A phenylalanine on one helix of the target sat in the middle of this binding site, with greasy side chains around it and a row of acidic ones alongside. The target was ParE, the toxin of a type II parDE toxin-antitoxin system from Bacteroidales, and the binder was a 77-residue miniprotein. Every structure and binding verdict here came from a computed prediction, with nothing measured.

Target: MVLYSLQALDDFDDIFEGLLHWDKIELSVQFTQDYISELKKQCESIPSKLIHINTTYPDHKRFDEKVHRYRRNQNTIWYIIYDIDDNKNIYINKIISNHLTIEEQE

Starting binder: MLSPYDIRKIRKYKRQGADLVELAADKIERLREVLESPGSSDAEISSALFDAIIAARAVPRTSDRFAEFLEERAREQ

Computed backbone of the complex, before any changes:
């Protein structure tokens, strides 16, 4: 199954906060919730992957060994950093974007 | 003295506050349903708990930001 560390939950909180209070444009609560729901769906899709790719960036590798990349749009990529055990349980440890200029692309 | 910009921010915070409380209430009710439903899987419980935690945390964070905004305005009076 997919399990989330306390750090991963804090990352979701920070993403929700950042989207909701973005200074340049007002994002609705519903849009923000939908954004979080899509990231959560990406995490939940990891057990179905045929290949689990190793994390390559040093800044990401300190959190865990595997990465799932989710390209949200042209300029935004989310890196979901996780581990997988022998029983195929997925442990989500960190969620990182390449940057947070989301509304400028949409 | 409140500017037109300040008035728009107050309206934004009022709207967000109401929507966030509604979202949190919905996620907490869903969690209650899942916990009380016989046959709910661990995955369903975990998912409902996740949603409730995220929504419940957002309410006080937004309230704190609004309080900070008001404090800044009070200091400029």
């Amino acid at each position: 199954m997919v399990l989330y560390s306390l750090q991963a939950l804090d990352d979701f909180d920070d993403i929700f906060e950042g989207l909701l209070h973005w200074d340049k444009i007002e994002l609705s609560v519903q849009f923000t919730q939908d954004y979080i729901s899509e990231l959560k769906k990406q995490c939940e899709s990891i057990p179905s992957k045929l290949i689990h790719i190793n994390t390559t960036y040093p800044d990401h590798k300190r959190f865990d060994e595997k990465v799932h990349r989710y390209r949200r749009n042209q300029n935004t990529i989310w890196y979901i950093i996780y581990d997988i055990d022998d029983n195929k349980n997925i442990y989500i440890n960190k969620i990182i974007s390449n940057h947070l200029t989301i509304e400028e692309q949409e | 003295m409140l500017s037109p910009y300040d008035i728009r921010k107050i309206r934004k915070y009022k709207r967000q506050g109401a929507d966030l409380v509604e979202l949190a209430a919905d996620k907490i009710e869903r969690l209650r349903e899942v916990l009380e439903s016989p046959g709910s899987s661990d995955a369903e419980i975990s998912s409902a708990l996740f949603d409730a935690i995220i929504a419940a945390r957002a309410v006080p964070r937004t309230s704190d930001r609004f309080a900070e905004f008001l404090e800044e305005r009070a200091r400029e009076q």

That phenylalanine, target Phe16, met the binder's Leu20 and Leu23 from the first helix, and Ile54 and Ala58 from the second. Each mutant was built on the best design so far, the baseline, and compared with it. Below, residues belong to the binder unless marked as the target's.

## Mutant 1: around the phenylalanine

In this model, p.Leu20Phe, p.Ala58Val and p.Arg61Lys appeared to leave the binder far worse at binding. No reliable complex emerged. Leu20 and Ala58 had both rested against target Phe16, so larger side chains may have crowded it. Arg61 had paired with target Asp14 and hydrogen-bonded to the backbone of target Asp13, a combination that lysine's single amino group may struggle to match.

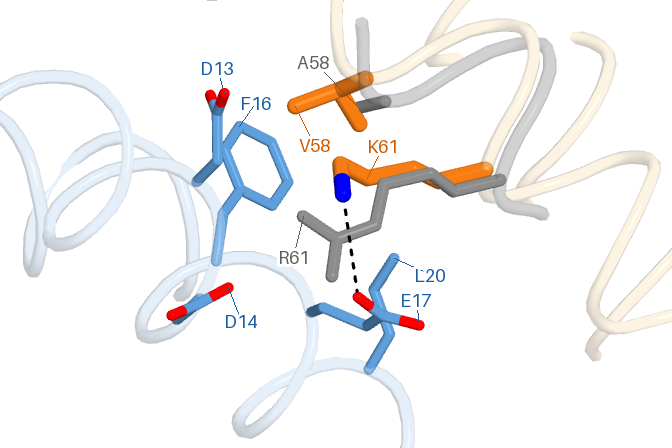
p.Arg61Lys and p.Ala58Val near target Asp13, Asp14 and Phe16, with old side chains gray, new ones orange and target residues blue. Dashes in these pictures mark polar contacts in a single prediction; the text goes by what most predictions agree on, which may be fewer bonds.

## Mutant 2: the greasy middle

Next came p.Leu23His, p.Phe50Met and p.Ile54Phe. Predicted verdict: a large loss. Leu23 and Ile54 had flanked target Phe16, while Phe50 lay against target Tyr4, Leu9, Phe12 and Lys40. Polar histidine and a bulky ring at 54 could each disturb that packing, but the placement was too uncertain to tell.

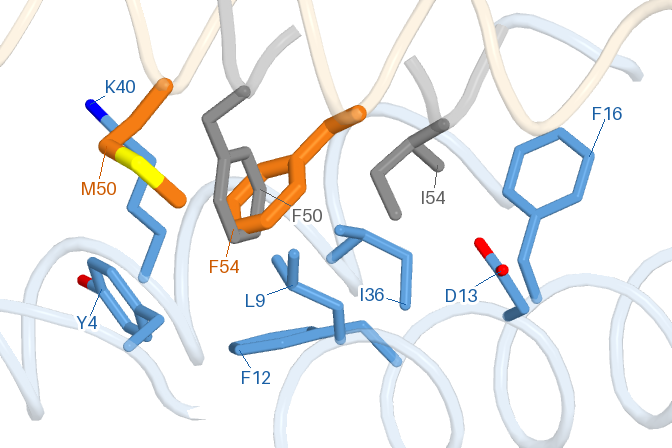
p.Ile54Phe and p.Phe50Met beside target Tyr4, Phe12 and Phe16.

## Mutant 3: along the second helix

The takeaway for p.Ser47Gln, p.Phe50Leu and p.Arg57Lys was that predicted binding deteriorated sharply. Ser47 had hydrogen-bonded to target Lys40, and Arg57 had formed salt bridges with target Asp10 and Asp13. Glutamine might be too long for serine's job, though without a trustworthy complex no change could be singled out.

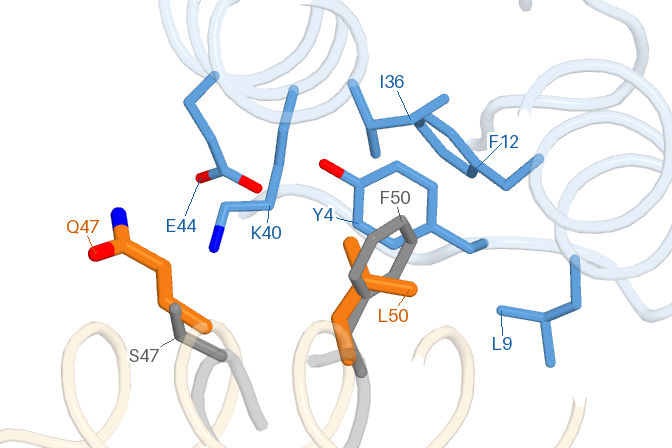
p.Phe50Leu and p.Ser47Gln near target Tyr4, Phe12 and Lys40.

## Mutant 4: positions 50, 51 and 62

With p.Phe50Val, p.Asp51Gly and p.Thr62Arg, the binder was predicted to bind better. Val50 kept only target Tyr4 and Lys40 as partners, and Gly51 gave up the salt bridge to that lysine. Arg62 traded threonine's hold on target His21 for a salt bridge with target Glu17 and packing on target Leu20. Elsewhere, Lys12 gained hydrogen bonds to the target backbone at Leu20 and Trp22.

A long, positive side chain suits this acidic edge, so Arg62 plausibly helped, though it was never tested alone. All three changes entered the baseline.

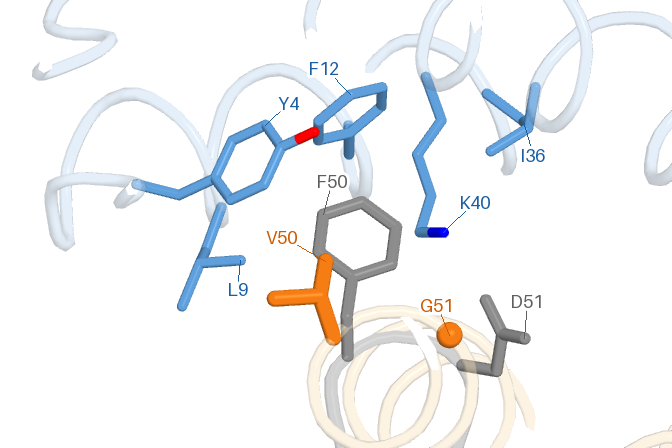
p.Phe50Val and p.Asp51Gly near target Tyr4, Phe12 and Lys40.

## Mutant 5: positions 50, 57 and 62

The model then assessed p.Val50Phe, p.Arg57Asn and p.Arg62Thr. Verdict: a large predicted loss, with no convincing binding position. Two changes restored starting residues while Gly51 stayed. Removing both arginines took away the partners of target Asp10, Asp13 and Glu17, which may have left the acidic row underserved.

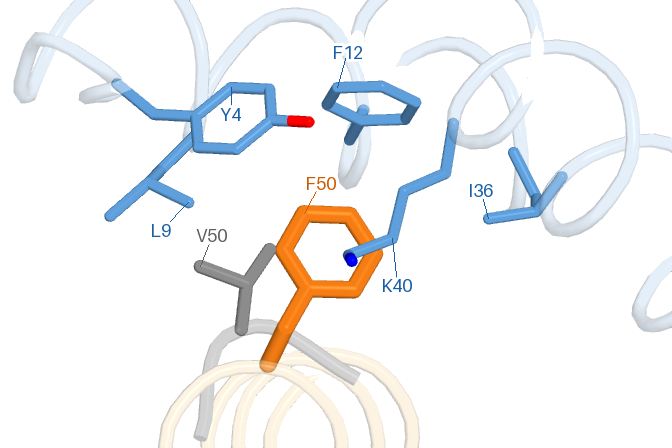
p.Val50Phe among target Tyr4, Leu9, Phe12 and Lys40.

## Mutant 6: along the first helix

For p.Lys9Tyr, p.Arg15Glu and p.Leu20Phe, the takeaway was much weaker predicted binding. The model could not settle on a complex. Lys9 had only grazed target His21 and Asp23, but Arg15 had paired with target Glu26, which a glutamate should repel. Phe20 again replaced a leucine nestled among target Phe16, Leu20 and Val29, another possible source of trouble.

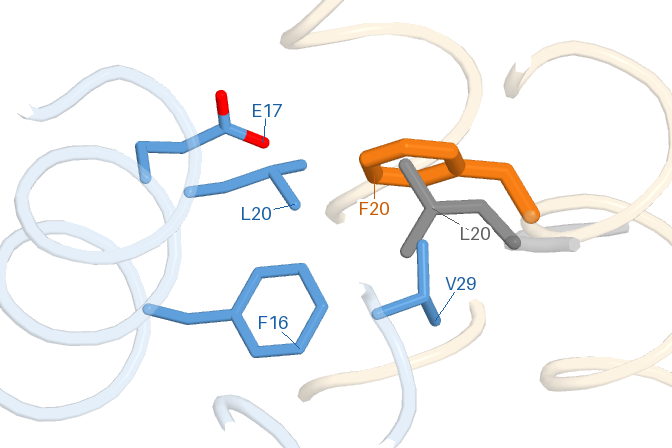
p.Leu20Phe beside target Phe16, Leu20 and Val29.

## Mutant 7: near the target's first strand

In the model, p.Ser46Asn, p.Gly51Asp and p.Ile53Leu appeared to make a better binder. Each turned a glancing contact into a definite one. Asn46 lay against target Met1 and hydrogen-bonded to the backbone of target Val2, a natural role for an amide beside a strand. Asp51 restored the salt bridge to target Lys40, and Leu53 reached target Leu9.

Meanwhile, Arg61 took over from Arg57 in pairing with target Asp13. The credit could not be divided, and all three changes were carried forward.

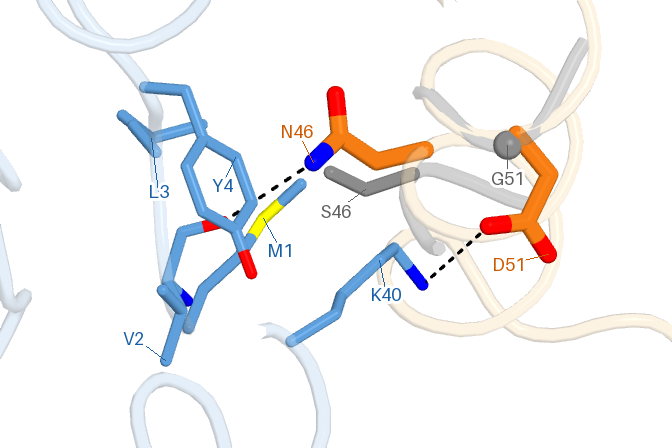
p.Ser46Asn and p.Gly51Asp near target Met1, Val2 and Lys40.

## Mutant 8: three basic residues

Up next were p.Lys9Pro, p.Lys12Ser and p.Arg15His. Predicted verdict: a heavy loss. The binder shifted, and the salt bridges from Lys9 to target Asp23 and from Arg15 to target Glu26 vanished. Ser12 merely brushed that glutamate, losing lysine's bonds to the target backbone. This acidic loop probably needed long, positive side chains, and proline may also have strained the helix.

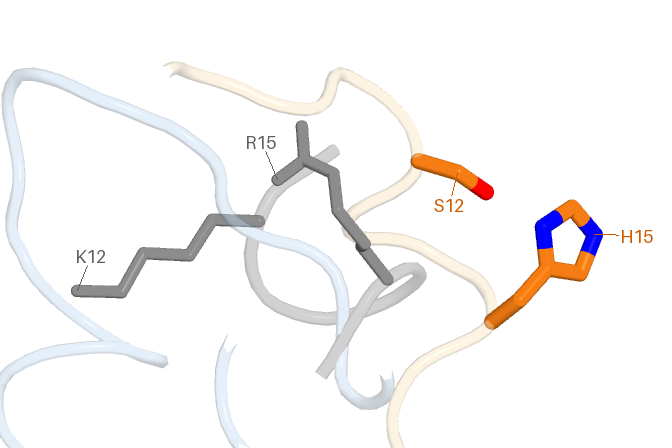
p.Lys12Ser and p.Arg15His, with the old binder laid onto the new pose and no target residue close enough to draw.

## Mutant 9: positions 38, 56 and 57

The takeaway for p.Pro38Gly, p.Ala56Ser and p.Arg57Asn was that predicted binding held about steady. Positions 38 and 56 had no lasting target contact before or after. Asn57 exchanged arginine's salt bridge to target Asp10 for a hydrogen bond and packing with target Asp13, apparently a fair trade. The baseline stayed.

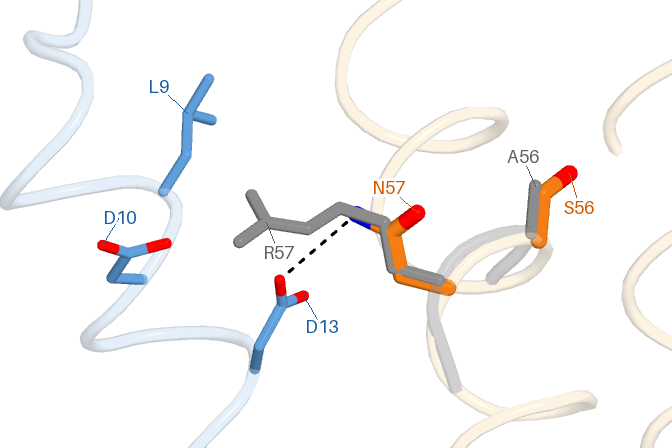
p.Arg57Asn and p.Ala56Ser near target Leu9, Asp10 and Asp13.

## Mutant 10: positions 12, 20 and 27

In this model, p.Lys12His, p.Leu20Val and p.Lys27Pro appeared to leave the binder much worse off, with no dependable complex. Histidine lacks the reach that took Lys12 to the target backbone, and valine may underfill the space beside target Phe16. Lys27 had scarcely met target Gln33, but a proline there could distort the helix.

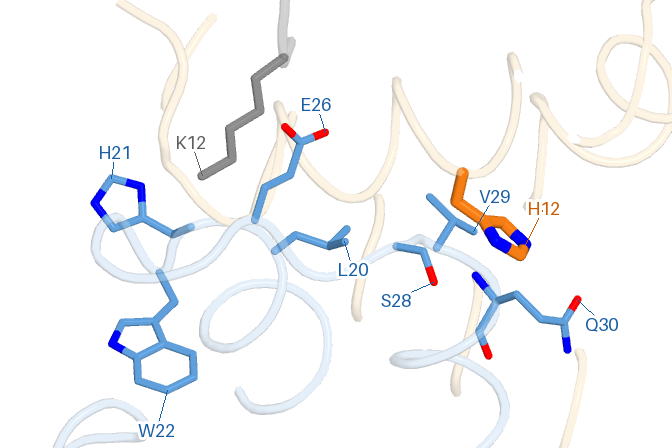
p.Lys12His near target Leu20, Trp22 and Glu26, with the mutant laid onto the earlier design's pose.

## Mutant 11: positions 28 and 57

The next pair was p.Ile28Thr and p.Arg57Asn. Predicted verdict: roughly neutral, so neither was kept. Position 28 stayed out of steady contact, and Asn57 again hydrogen-bonded to target Asp13 in place of the bridge to target Asp10. This baseline evidently tolerated a neutral residue at 57, suggesting that mutant 5's loss involved its other changes or its different background.

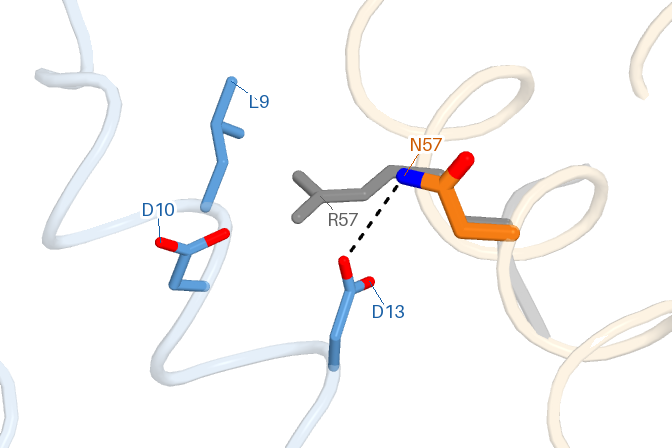
p.Arg57Asn beside target Leu9, Asp10 and Asp13.

## Mutant 12: positions 12 and 46

For p.Lys12Arg and p.Asn46Lys, the takeaway was a steep drop in predicted binding. Arg12 gained a salt bridge to target Glu26 and packed on target Trp22, but lost the bond to the backbone of target Leu20. Lys46 still touched target Met1, without asparagine's bond to target Val2. Gln16 also let go of target Leu20 and Leu27. Perhaps keeping a positive charge at 12 mattered less than placing it precisely.

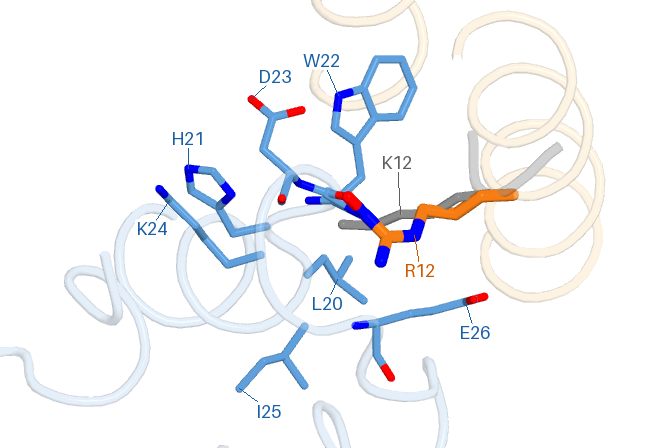
p.Lys12Arg beside target Leu20, Trp22 and Glu26.

## Mutant 13: positions 23 and 61

With p.Leu23Gly and p.Arg61Leu, the modelled binder appeared far worse at holding the target. Gly23 had no side chain to cover target Phe16 and Val29. Leu61 still lay against target Asp13 and Glu17, but could not form arginine's salt bridges to target Asp13 and Asp14. Lys12 and Arg15 lost polar contacts too. A gap in the greasy middle and grease on the acidic row both looked costly.

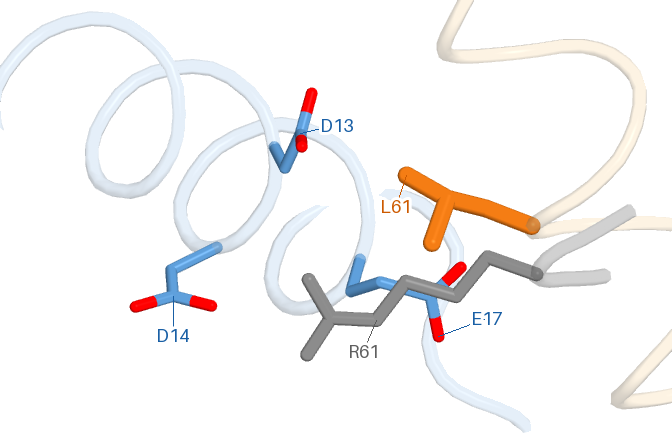
p.Arg61Leu against target Asp13, Asp14 and Glu17.

## Mutant 14: positions 23, 57 and 61

Then came p.Leu23Arg, p.Arg57His and p.Arg61Lys. Verdict: a large predicted loss. Arg23 hydrogen-bonded to target Gln33 but abandoned target Phe16 and Val29. Lys61 kept the bridge to target Asp14 while losing the one to target Asp13. His57 made the same contacts as the tolerated asparagine, which cast more suspicion on the other two changes.

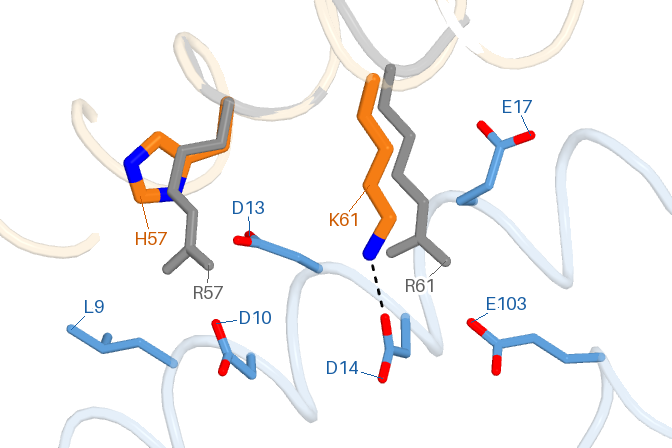
p.Arg61Lys and p.Arg57His near target Asp10, Asp13, Asp14 and Glu17.

## Mutant 15: positions 15, 51 and 58

The takeaway for p.Arg15Tyr, p.Asp51Asn and p.Ala58Gly was that predicted binding fell away badly, leaving no credible complex. The changes removed the charges that had paired with target Glu26 and Lys40, along with the methyl group touching target Phe16. Mutant 4 had improved without Asp51, so positions 15 and 58 seemed likelier causes.

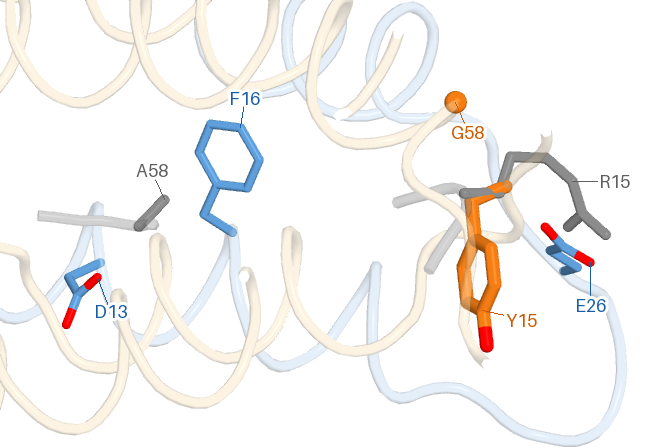
p.Ala58Gly and p.Arg15Tyr near target Asp13, Phe16 and Glu26, with the mutant laid onto the earlier design's pose.

## Mutant 16: positions 16, 50 and 65

In this model, p.Gln16Thr, p.Val50Ile and p.Arg65Gln appeared to make a worse binder. Thr16 lost glutamine's bonds to the target backbone at Leu20 and Leu27, and hardly reached target Val29. Ile50 added packing on target Leu9. Gln65 hydrogen-bonded to target Glu17 and His21, but without arginine's salt bridge. That lost charge, or Lys12's release of the target backbone, may have outweighed the added packing.

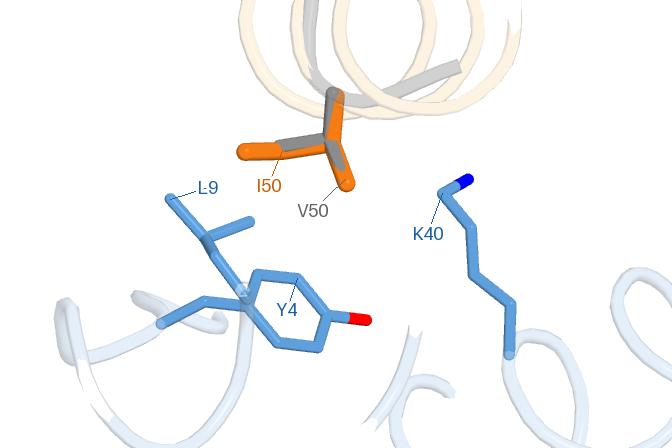
p.Val50Ile among target Tyr4, Leu9 and Lys40.

## Mutant 17: positions 9 and 19

The model next weighed p.Lys9His and p.Asp19Asn. Predicted verdict: a major loss. Asn19 packed on target Val29 just as aspartate had. His9, shorter than lysine and mostly uncharged, lost the salt bridge to target Asp23, and Lys12 came away from target Leu20, Trp22 and Glu26. Lys9 may have helped secure this whole stretch.

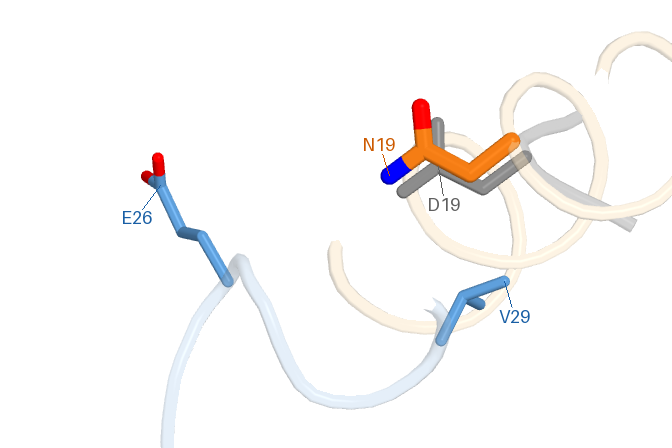
p.Asp19Asn near target Glu26 and Val29.

## Mutant 18: positions 11 and 16

For p.Arg11Glu and p.Gln16Asp, the takeaway was that predicted binding improved. Position 11 had no steady target contact either way. Asp16 kept its packing on target Val29 but dropped glutamine's backbone bonds, while Lys12 switched from the backbone of target Trp22 to that of target Leu27.

The contacts did not clearly explain the gain, although the new acids might have steadied nearby basic side chains on the helix. Since Thr16 had lost the same bonds, their loss alone probably did not explain mutant 16. Both changes joined the baseline.

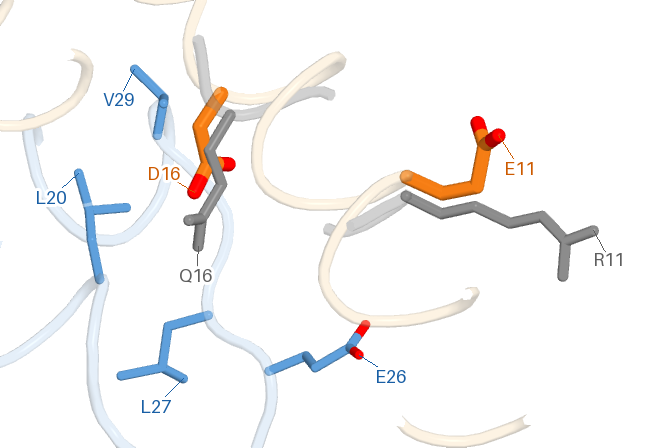
p.Gln16Asp and p.Arg11Glu near target Leu20, Glu26, Leu27 and Val29.

## Mutant 19: positions 42 and 60

With p.Asp42Leu and p.Pro60Thr, the binder was predicted to bind less well. Position 60 remained out of steady contact. Asp42 had only skimmed target Met1, whereas Leu42 packed on target Leu3. Asn46 moved its backbone bond from target Val2 to Tyr4, and Lys12 lost its bond to target Leu20. The new greasy contact may have come at the price of a poorer alignment along the strand.

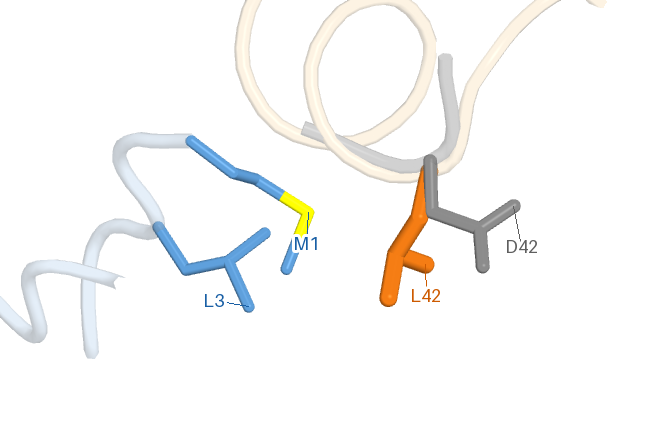
p.Asp42Leu near target Met1 and Leu3, with the old binder laid onto the new pose.

## What the target wanted

Mutant 18 was the best design, with a confidently modelled interface and far better predicted binding than the start. It carried p.Arg11Glu, p.Gln16Asp, p.Ser46Asn, p.Phe50Val, p.Ile53Leu and p.Thr62Arg, with position 51 back at aspartate.

Final binder: MLSPYDIRKIEKYKRDGADLVELAADKIERLREVLESPGSSDAEINSALVDALIAARAVPRRSDRFAEFLEERAREQ

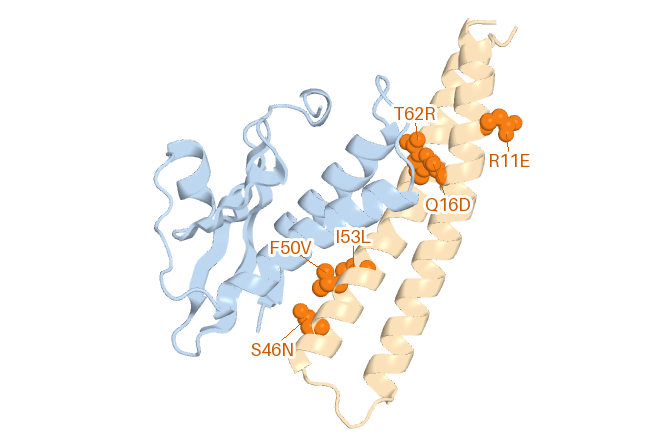
The final complex, with the target pale blue, the binder pale orange and side chains that differ from the start as orange spheres.

Because changes came in groups, the evidence was stronger for regions than for single residues. Around target Phe16, the predictions favored a close, nonpolar fit from Leu20, Leu23, Ile54 and Ala58. Toward the target's first strand, they favored an amide at 46, compact Val50, Leu53 against target Leu9, and Ser47 and Asp51 beside target Lys40.

The acidic edges called for long, positive side chains: Lys9 for target Asp23, Lys12 for the neighboring backbone, Arg15 for target Glu26, and Arg61, Arg62 and Arg65 for target Asp13, Asp14 and Glu17. Position 57 was more forgiving and accepted asparagine.

The predictions argued against mutants that resized or polarized the residues around target Phe16, put new prolines in the first helix, or stripped charge from positions 9, 12, 15, 61 and 65. Even those swapping lysine and arginine at 12 or 61 fared poorly, so the safer modelled choice preserved each side chain's shape as well as its charge.